The starting design was an antibody Fv directed at 5-carboxymethyl-2-hydroxymuconate isomerase from Rhodobacterales, and it sat on a largely helical face of that enzyme. All structures here are computed models, and every binding outcome is a prediction drawn from them.

Target sequence: MPHIVIEHSKGLENSHDLQALCDRLWDVFAAHASIKGPETVRVRTIATTASRIGVEPQTFAHATLLLLPGRDEATRGDLAKITLAALEEALPDVGSLTVRLSDLNPPYLKRML

Starting design: VH: EVQLVESGGGLIQPGGSLRLSCAASGLEVSLWFMHWVRQAPGKGLEWVSVLLFLDKTYYADSVKGRFTISRNNSKNTLYLQMNSLRAEDTAIYYCAREFARRLPSWGQGTLVTVSS VL: DIQMTQSPSSVSASVGDRVTITCRASQGISNYLAWYQQKPGKAPQLLIYAASKLHSGVPPRFSGSGSGTDFTLTITSLQPEDFASYYCQQMLSFEDATFGGGTKVEIK

Modelled complex:
């Protein structure tokens, strides 16, 4: 049940195709053999209202990969690398790009139409 | 700078086999969906194959069962193994990198000629 | 297998002309349609993706429109460097990523 959440510095949505980034990450996770039920993949971006980081330019994007637990470290590393590559392609001029995994610990409930 | 360089093309007789290589630099082939696209002399583009993650593959009907797409991650190289070649397989073969259902990066191609 | 019918197969035009190229899909492909330019002896280059979005670095005289089955590439003021072949490609699924037959834009 992947949720890929990309928090980013204000203004990136005006100068970058963030929808294309979401589309790429959806394809990445839907096509990855460790992901069951590709219809359950959800990708979104969230613009922040204020930020400060330790690099120039003062721009960032941070992806959190919210996945059900149970994948091994090699698989988790693979998904993180693939996600970072997508961020680099879509956001080549952004000062800080980071990716982390976080577990969707039970209980996790869903309803699909 | 992303570069894709195809090699391994040449003249081959019908029924023969040939393996094409696509050496990549500036990108890691294991992180992207990778395609082969061909173009017969004086003709249009024809999609051939795609390699997704964990070696999931798809092929055009015209090459299914004869061609195999693969990669070697340590050499950062994509391959196309072509068996049972036919005259209609004569083409320039391009490798291409996908991003979100389009192909922003292409090699310059390698020519395969299948002729008696 | 989704067939892409591209027309015209060729067009003769002058610098400054408006050129319109169409692609029709044999079934609905939503907006999973890209356009490519290919100059003689060169690899194709991406122009338009998602039916209407310009790839980075593509001049604004290029535009794409359409969804579903009918798609259009328009060049609003043809330049000398635009004499090339143009191809549409659908990628609704990864099983079948077919191209249109191409349109050659030639100098009149």
């Amino acid at each position: 049940m992947p949720h890929i959440v990309i928090e980013h510095s204000k203004g990136l949505e005006n100068s970058h195709d963030l929808q294309a980034l979401c589309d790429r990450l959806w394809d990445v996770f839907a096509a990855h053999a460790s992901i069951k039920g590709p219809e359950t993949v959800r990708v979104r971006t969230i613009a922040t209202t204020a930020s400060r980081i330790g690099v120039e330019p003062q721009t960032f994007a941070h992806a959190t990969l919210l996945l059900l637990p149970g994948r091994d470290e090699a698989t988790r590393g693979d998904l993180a690398k693939i996600t970072l590559a997508a961020l680099e392609e879509a956001l080549p001029d952004v000062g800080s790009l980071t990716v982390r995994l976080s577990d969707l610990n039970p209980p996790y409930l869903k309803r699909m139409l | 700078e992303v570069q894709l360089v195809e090699s391994g093309g040449g003249l081959i007789q019908p029924g023969g086999s040939l393996r094409l290589s696509c050496a990549a630099s500036g990108l890691e082939v294991s992180l992207w969906f990778m395609h082969w696209v061909r173009q017969a002399p004086g003709k249009g583009l024809e999609w051939v194959s795609v390699l997704l993650f964990l070696d999931k593959t798809y092929y055009a009907d015209s090459v299914k069962g004869r061609f195999t797409i693969s990669r070697n991650n340590s050499k950062n190289t994509l391959y196309l193994q072509m068996n049972s070649l036919r005259a209609e397989d004569t083409a320039i073969y391009y490798c291409a990198r996908e991003f979100a259902r389009r192909l922003p990066s292409w090699g310059q191609g390698t020519l395969v000629t299948v002729s008696s | 297998d989704i067939q892409m019918t591209q027309s015209p197969s060729s067009v003769s035009a002058s610098v400054g002309d408006r050129v319109t190229i169409t692609c029709r899909a044999s079934q609905g492909i939503s907006n999973y349609l890209a356009w490519y330019q290919q100059k003689p002896g060169k690899a194709p280059q991406l122009l338009i993706y998602a039916a209407s979005k310009l790839h980075s670095g593509v001049p604004p005289r290029f535009s794409g429109s359409g969804s579903g089955t009918d798609f259009t590439l328009t060049i609003t003021s043809l330049q000398p460097e635009d004499f090339a072949s143009y191809y549409c490609q659908q990628m609704l699924s990864f099983e079948d990523a077919t191209f249109g037959g191409g349109t050659k834009v030639e100098i009149k």

Binder residues carry H: for the heavy chain or L: for the light chain, and target residues have no prefix. Numbering is sequential along each chain and follows no antibody scheme.

In CDR-H1, H:Leu31 lay against Lys81, Ile82 and Ala85 and made a backbone hydrogen bond to Arg24. H:Trp32 covered Arg24, Ala85 and Glu89, while H:Phe33 met Asp27 and Ala31. CDR-H2 reached Val28, Ala33 and Ile82, and CDR-H3 lay along Ala20, Asp23 and Arg24. Salt bridges joined H:Glu28 to Lys81, H:Arg97 to Glu89, H:Arg101 to Asp27 and L:Lys53 to Asp17. This design was the first incumbent, the best so far, on which each variant was built and against which it was judged.

## Variant 1

The substitution H:Ala100 to Pro changed a CDR-H3 residue that rested against Asp23 and Arg24. The variant ranked far worse and could not be placed reliably on the target. Proline restricts the backbone and lacks an amide hydrogen, so it may have distorted the loop where it met the helix.

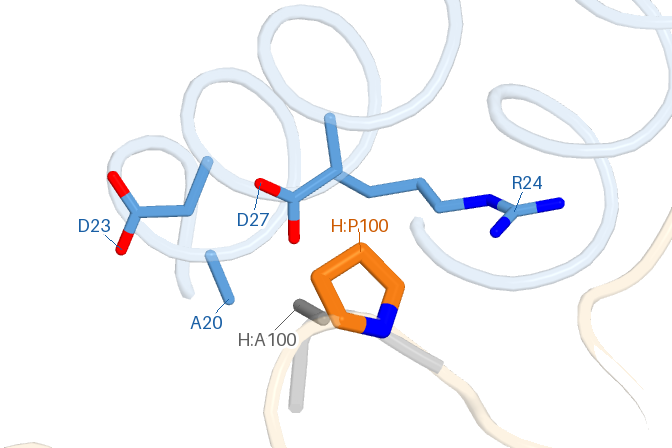
H:Ala100 to Pro, overlaid on the incumbent's pose near Ala20, Asp23, Arg24 and Asp27, with the old side chain gray, the new one orange and target residues blue. Only one of the repeated predictions is pictured each time, with dashes for its possible hydrogen bonds; some don't hold up in repeat predictions, and the text doesn't count them.

## Variant 2

L:His55 to Gln altered a CDR-L2 position with no steady contact to the target. The ranking was essentially unchanged, and the starting design stayed. Glutamine made no lasting contact either, which probably explained the indifference.

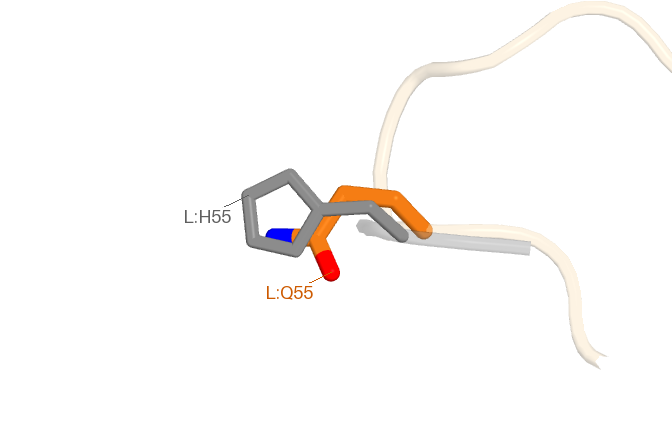
L:His55 to Gln, with no target residue near enough to draw.

## Variant 3

This variant combined H:Phe53 to Tyr, H:Glu98 to Asp and H:Ala100 to Ser. The phenylalanine had packed against Val28 and Ile82, the glutamate lay near the like charge of Asp27, and the alanine touched Asp23 and Arg24. Together they ranked far worse, with no dependable pose. Hydroxyls at two packing positions may have been costly to bury, and aspartate kept the negative charge, but the effects could not be separated.

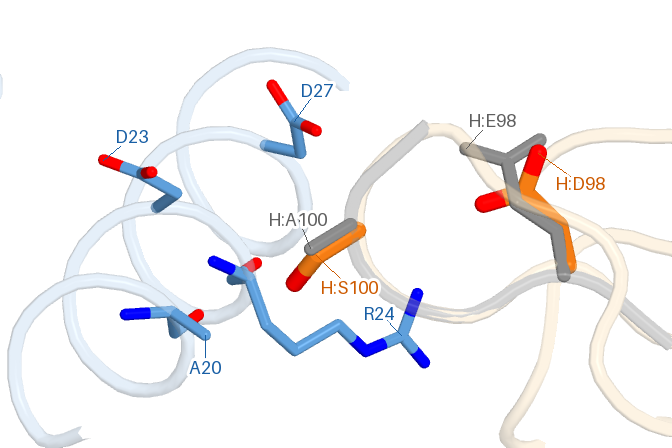
H:Ala100 to Ser and H:Glu98 to Asp, overlaid on the incumbent's pose beside Ala20, Asp23, Arg24 and Asp27.

## Variant 4

H:Arg102 to Met replaced a CDR-H3 residue that grazed Ala20, and L:Phe94 to Tyr replaced a CDR-L3 ring lying against Asp27. The pair ranked worse. Tyrosine hydrogen-bonded to Asp27, while methionine had no steady contact. The new bond may not have repaid the lost packing, or removing a positive charge near an acidic stretch may have hurt.

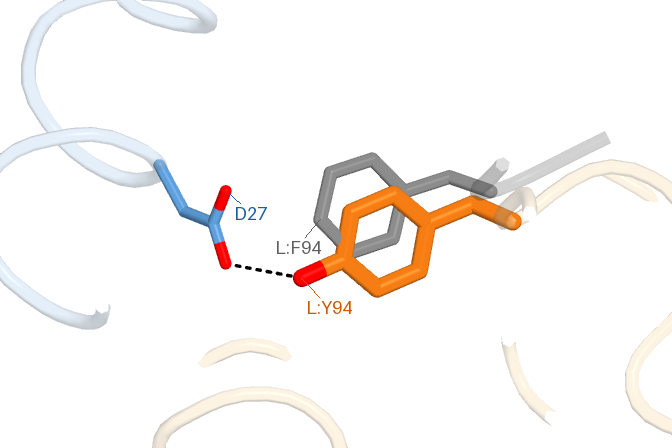
L:Phe94 to Tyr beside Asp27.

## Variant 5

H:Leu52 to Met and H:Phe53 to Tyr in CDR-H2 came with H:Arg101 to Ser. The leucine had brushed Ala31, the phenylalanine sat on Val28 and Ile82, and the arginine paired with Asp27. The result ranked far worse, and its binding mode was uncertain. Serine cannot form a salt bridge, which was one plausible cause, though the CDR-H2 changes may have contributed.

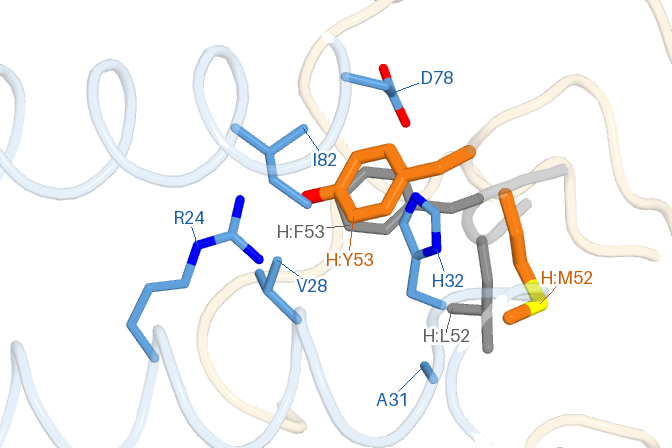
H:Phe53 to Tyr and H:Leu52 to Met among Arg24, Val28, Ala31, His32, Asp78 and Ile82.

## Variant 6

H:Arg101 to His changed only the salt-bridge partner of Asp27. This was enough to rank far worse and leave the model without a trustworthy pose. Histidine is shorter and mostly neutral, so this result, like the earlier serine, suggested a need for a long, positive side chain.

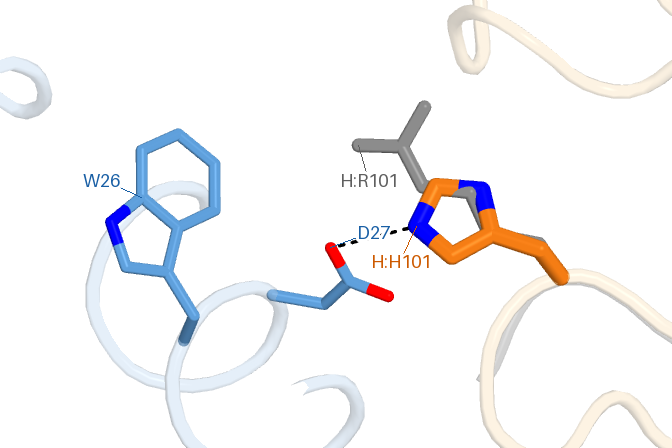
H:Arg101 to His near Trp26 and Asp27.

## Variant 7

H:Lys56 to Asn and H:Thr57 to Ile altered two CDR-H2 residues, neither in steady contact with the target. The variant ranked better and became the incumbent. Asparagine hydrogen-bonded to the backbone of Ala31, isoleucine stayed clear of the target, and H:Leu54 lost its contact with Ala33. A short amide suits exposed backbone near a helix end, so the bond may have helped, although neither substitution was tested alone.

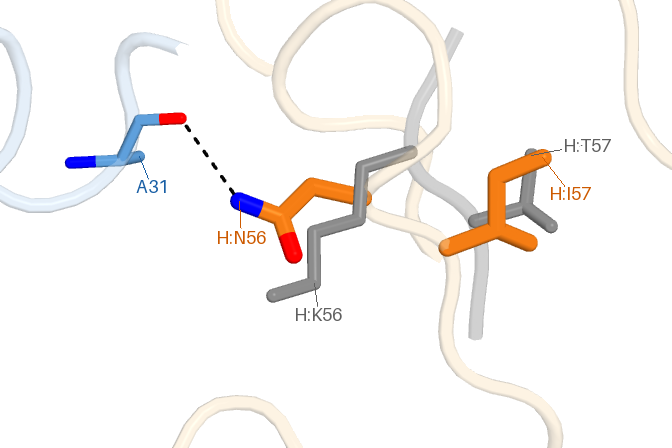
H:Lys56 to Asn and H:Thr57 to Ile, with Ala31.

## Variant 8

H:Leu52 to Lys put a charge where leucine had only skimmed Ala31. It ranked worse than the incumbent. Lysine skimmed the same residue, but contacts shifted elsewhere: H:Leu31 left Ala85, H:Phe99 left Ala20 and L:Phe94 left Asp27, while H:Ala100 gained Ala20. A long, charged side chain here may have nudged the whole interface.

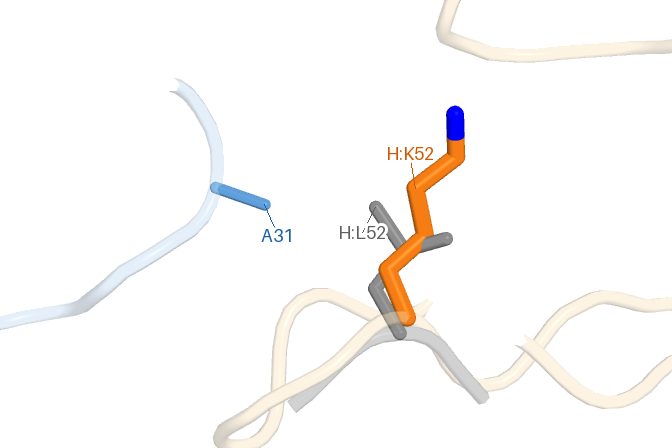
H:Leu52 to Lys next to Ala31.

## Variant 9

H:Arg102 to Lys kept the charge at a position in slight contact with Ala20. Ranking better, this variant took over as incumbent. Lysine touched Ala20 just as lightly, and H:Ala100 now packed against it. The slimmer side chain may have let the loop settle, but that contact had also appeared in variant 8 and could not be the whole explanation.

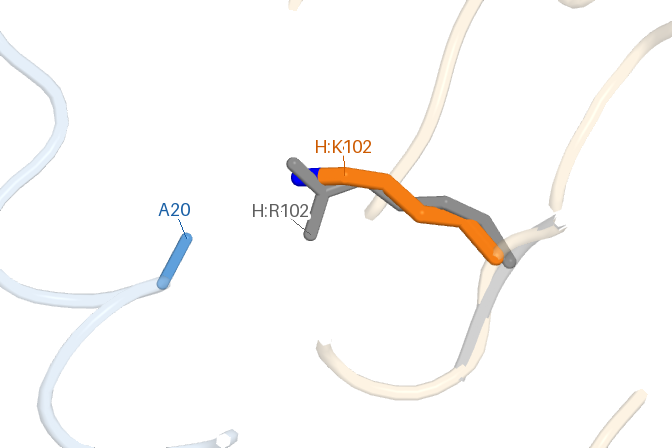
H:Arg102 to Lys near Ala20.

## Variant 10

Here H:Glu28 to Asp accompanied L:Tyr49 to Trp and L:Lys53 to Arg. The glutamate had paired with Lys81. Both light-chain residues had packed against Asp17, the framework tyrosine adding a hydrogen bond and the CDR-L2 lysine a salt bridge. The combination ranked far worse. Aspartate no longer held Lys81, tryptophan lay against Asp17 and Ala20 without the hydrogen bond, and arginine kept the salt bridge but not the packing. Losing polar links on both flanks probably outweighed the added ring contact.

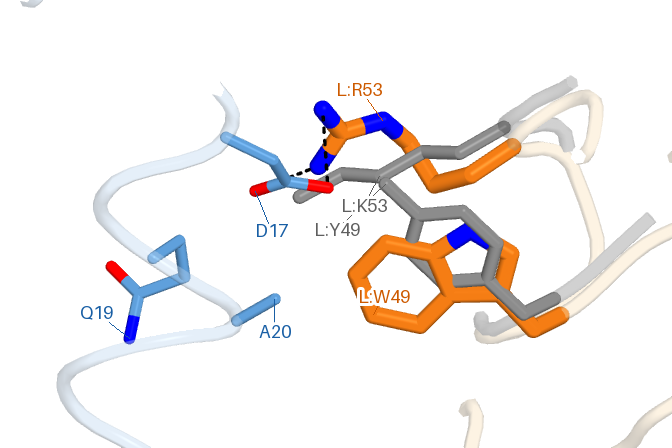
L:Tyr49 to Trp and L:Lys53 to Arg around Asp17, Gln19 and Ala20.

## Variant 11

H:Phe53 to Tyr and H:Ala100 to Ser were joined by L:Ser93 to Asn. In the incumbent, the phenylalanine touched Val28, Ala31, His32 and Ile82, the alanine touched Ala20 and Arg24, and the CDR-L3 serine had no steady partner. This set ranked far worse. Tyrosine kept only Ala31 and Ile82, the new serine kept its packing and hydrogen-bonded to the Ala20 backbone, and asparagine remained unengaged. A hydroxyl fitting poorly in the mostly nonpolar patch was a likely cause, though tyrosine was never tried alone.

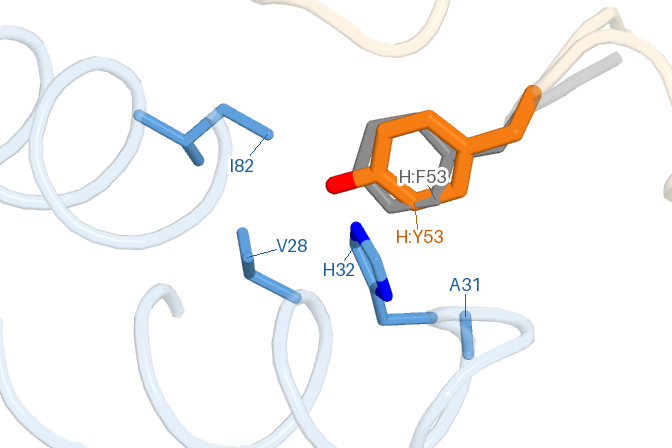
H:Phe53 to Tyr among Val28, Ala31, His32 and Ile82.

## Variant 12

The substitutions were H:Leu54 to Lys, H:Lys102 to Arg and L:Ala97 to Gly. Of the old residues, only the lysine reached the target, glancing off Ala20. The variant ranked worse. Arginine made the same faint contact, the other two made no steady one, and H:Ala100 lost Ala20. This mirrored variant 9 and fitted a preference for lysine, though the other substitutions may have added to the decline.

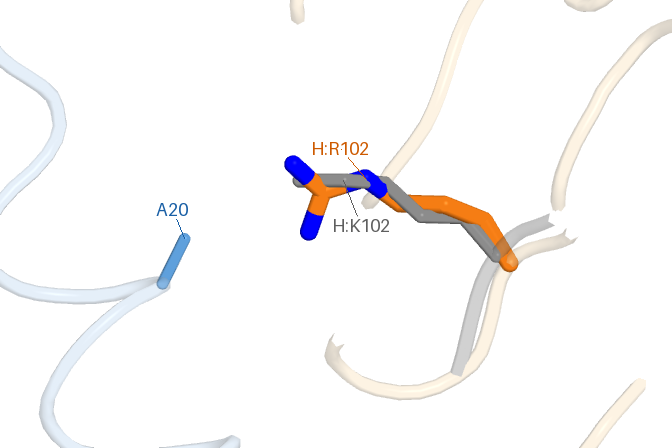
H:Lys102 to Arg near Ala20.

## Variant 13

H:Leu52 to Tyr placed a ring where leucine lightly touched Ala31. The design ranked far worse, and no convincing pose emerged. Taken with the lysine result, this suggested that the position had little room for long or polar side chains despite its minimal target contact.

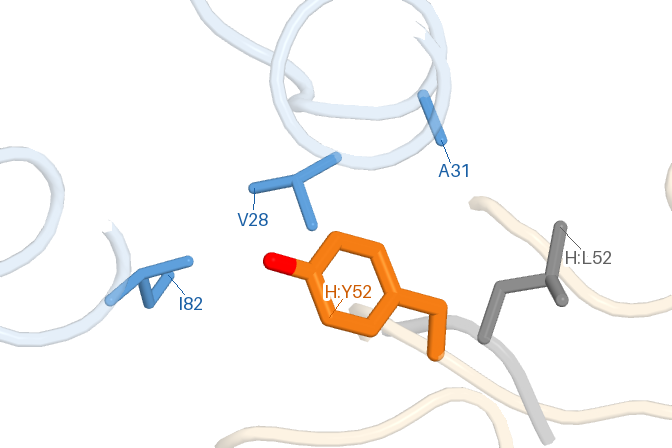
H:Leu52 to Tyr with Val28, Ala31 and Ile82.

## Variant 14

H:Phe53 to Trp enlarged the ring on Val28, Ala31, His32 and Ile82, while H:Glu98 to Thr removed the negative charge near Asp27. The two ranked far worse, without a reliable docking position. Tryptophan may have been too bulky, or the glutamate may have supported CDR-H3 despite the apparent repulsion.

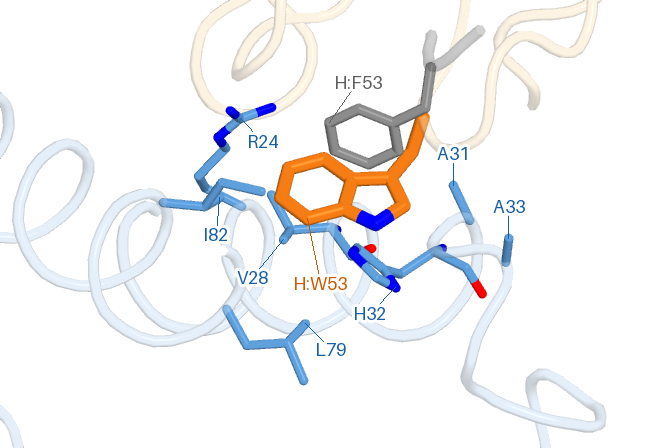
H:Phe53 to Trp, overlaid on the incumbent's pose among Arg24, Val28, Ala31, His32, Ala33, Leu79 and Ile82.

## Variant 15

H:Arg97 to Gln and H:Phe99 to Trp in CDR-H3 were combined with L:Phe94 to Tyr. The arginine had bridged to Glu89, H:Phe99 lay on Ala20, Arg24 and Glu89, and L:Phe94 lay on Asp27. Again the ranking was far worse and the pose unresolved. Losing a salt bridge while enlarging a ring between the helices could account for this, but no single cause was isolated.

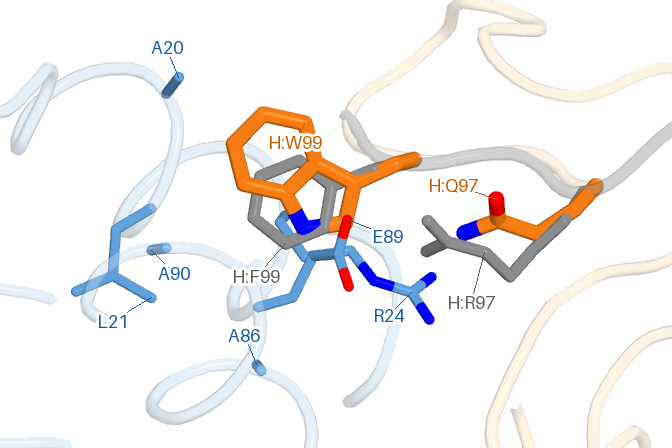
H:Phe99 to Trp and H:Arg97 to Gln near Ala20, Leu21, Arg24, Ala86, Glu89 and Ala90.

## Variant 16

H:Leu52 to Ile and H:Leu54 to Pro came with L:His55 to Gln. H:Leu52 had brushed Ala31, and the others had no steady contact. This variant ranked better and replaced the incumbent. Isoleucine also brushed Ala31, proline and glutamine stayed off the target, and H:Phe33 gained packing against Arg24. Because the glutamine had been neutral in variant 2, the benefit more likely came from the CDR-H2 pair, perhaps by stiffening the loop.

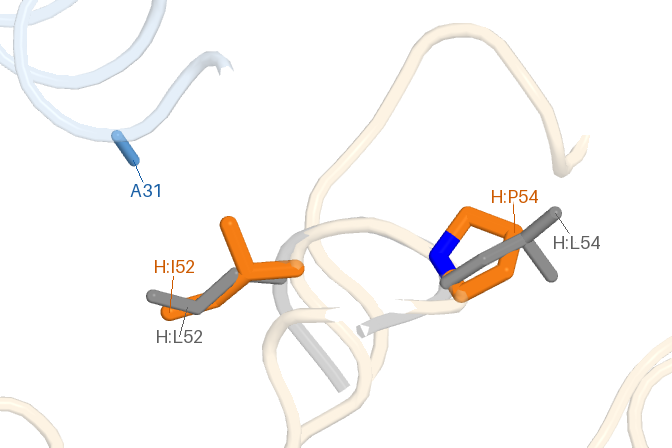
H:Leu52 to Ile and H:Leu54 to Pro, with Ala31.

## The resulting design

Variant 16 was the best overall, ranking far better than the start with a confidently modeled interface. It carried H:Leu52 to Ile, H:Leu54 to Pro, H:Lys56 to Asn, H:Thr57 to Ile, H:Arg102 to Lys and L:His55 to Gln.

Final design: VH: EVQLVESGGGLIQPGGSLRLSCAASGLEVSLWFMHWVRQAPGKGLEWVSVLIFPDNIYYADSVKGRFTISRNNSKNTLYLQMNSLRAEDTAIYYCAREFARKLPSWGQGTLVTVSS VL: DIQMTQSPSSVSASVGDRVTITCRASQGISNYLAWYQQKPGKAPQLLIYAASKLQSGVPPRFSGSGSGTDFTLTITSLQPEDFASYYCQQMLSFEDATFGGGTKVEIK

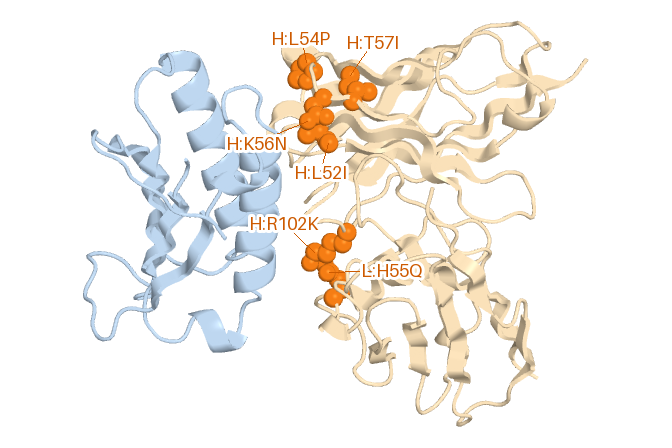
The final complex, with the target pale blue, the binder pale orange and side chains that differ from the start as orange spheres.

## What the target wants

The predictions favored a hydrophobic center on the two helices. H:Leu31, H:Trp32, H:Phe33, H:Phe53 and H:Phe99 covered the surface around Arg24, Val28, Ile82 and Ala85, with a small H:Ala100 against Ala20 and Arg24. Around that center they favored long, complementary charges: H:Arg101 for Asp27, H:Arg97 for Glu89, H:Glu28 for Lys81 and L:Lys53 for Asp17, supported by L:Tyr49. Of these, only H:Arg101 was tested alone.

The predicted gains came at the margins, in variants with a compact aliphatic residue at H:52, proline at H:54, an amide at H:56 for the Ala31 backbone and lysine at H:102. The models disfavored proline at H:100, lysine or tyrosine at H:52, and loss of the charge at H:101. Variants that enlarged or hydroxylated the contacting rings also ranked worse, although always in combination with other substitutions.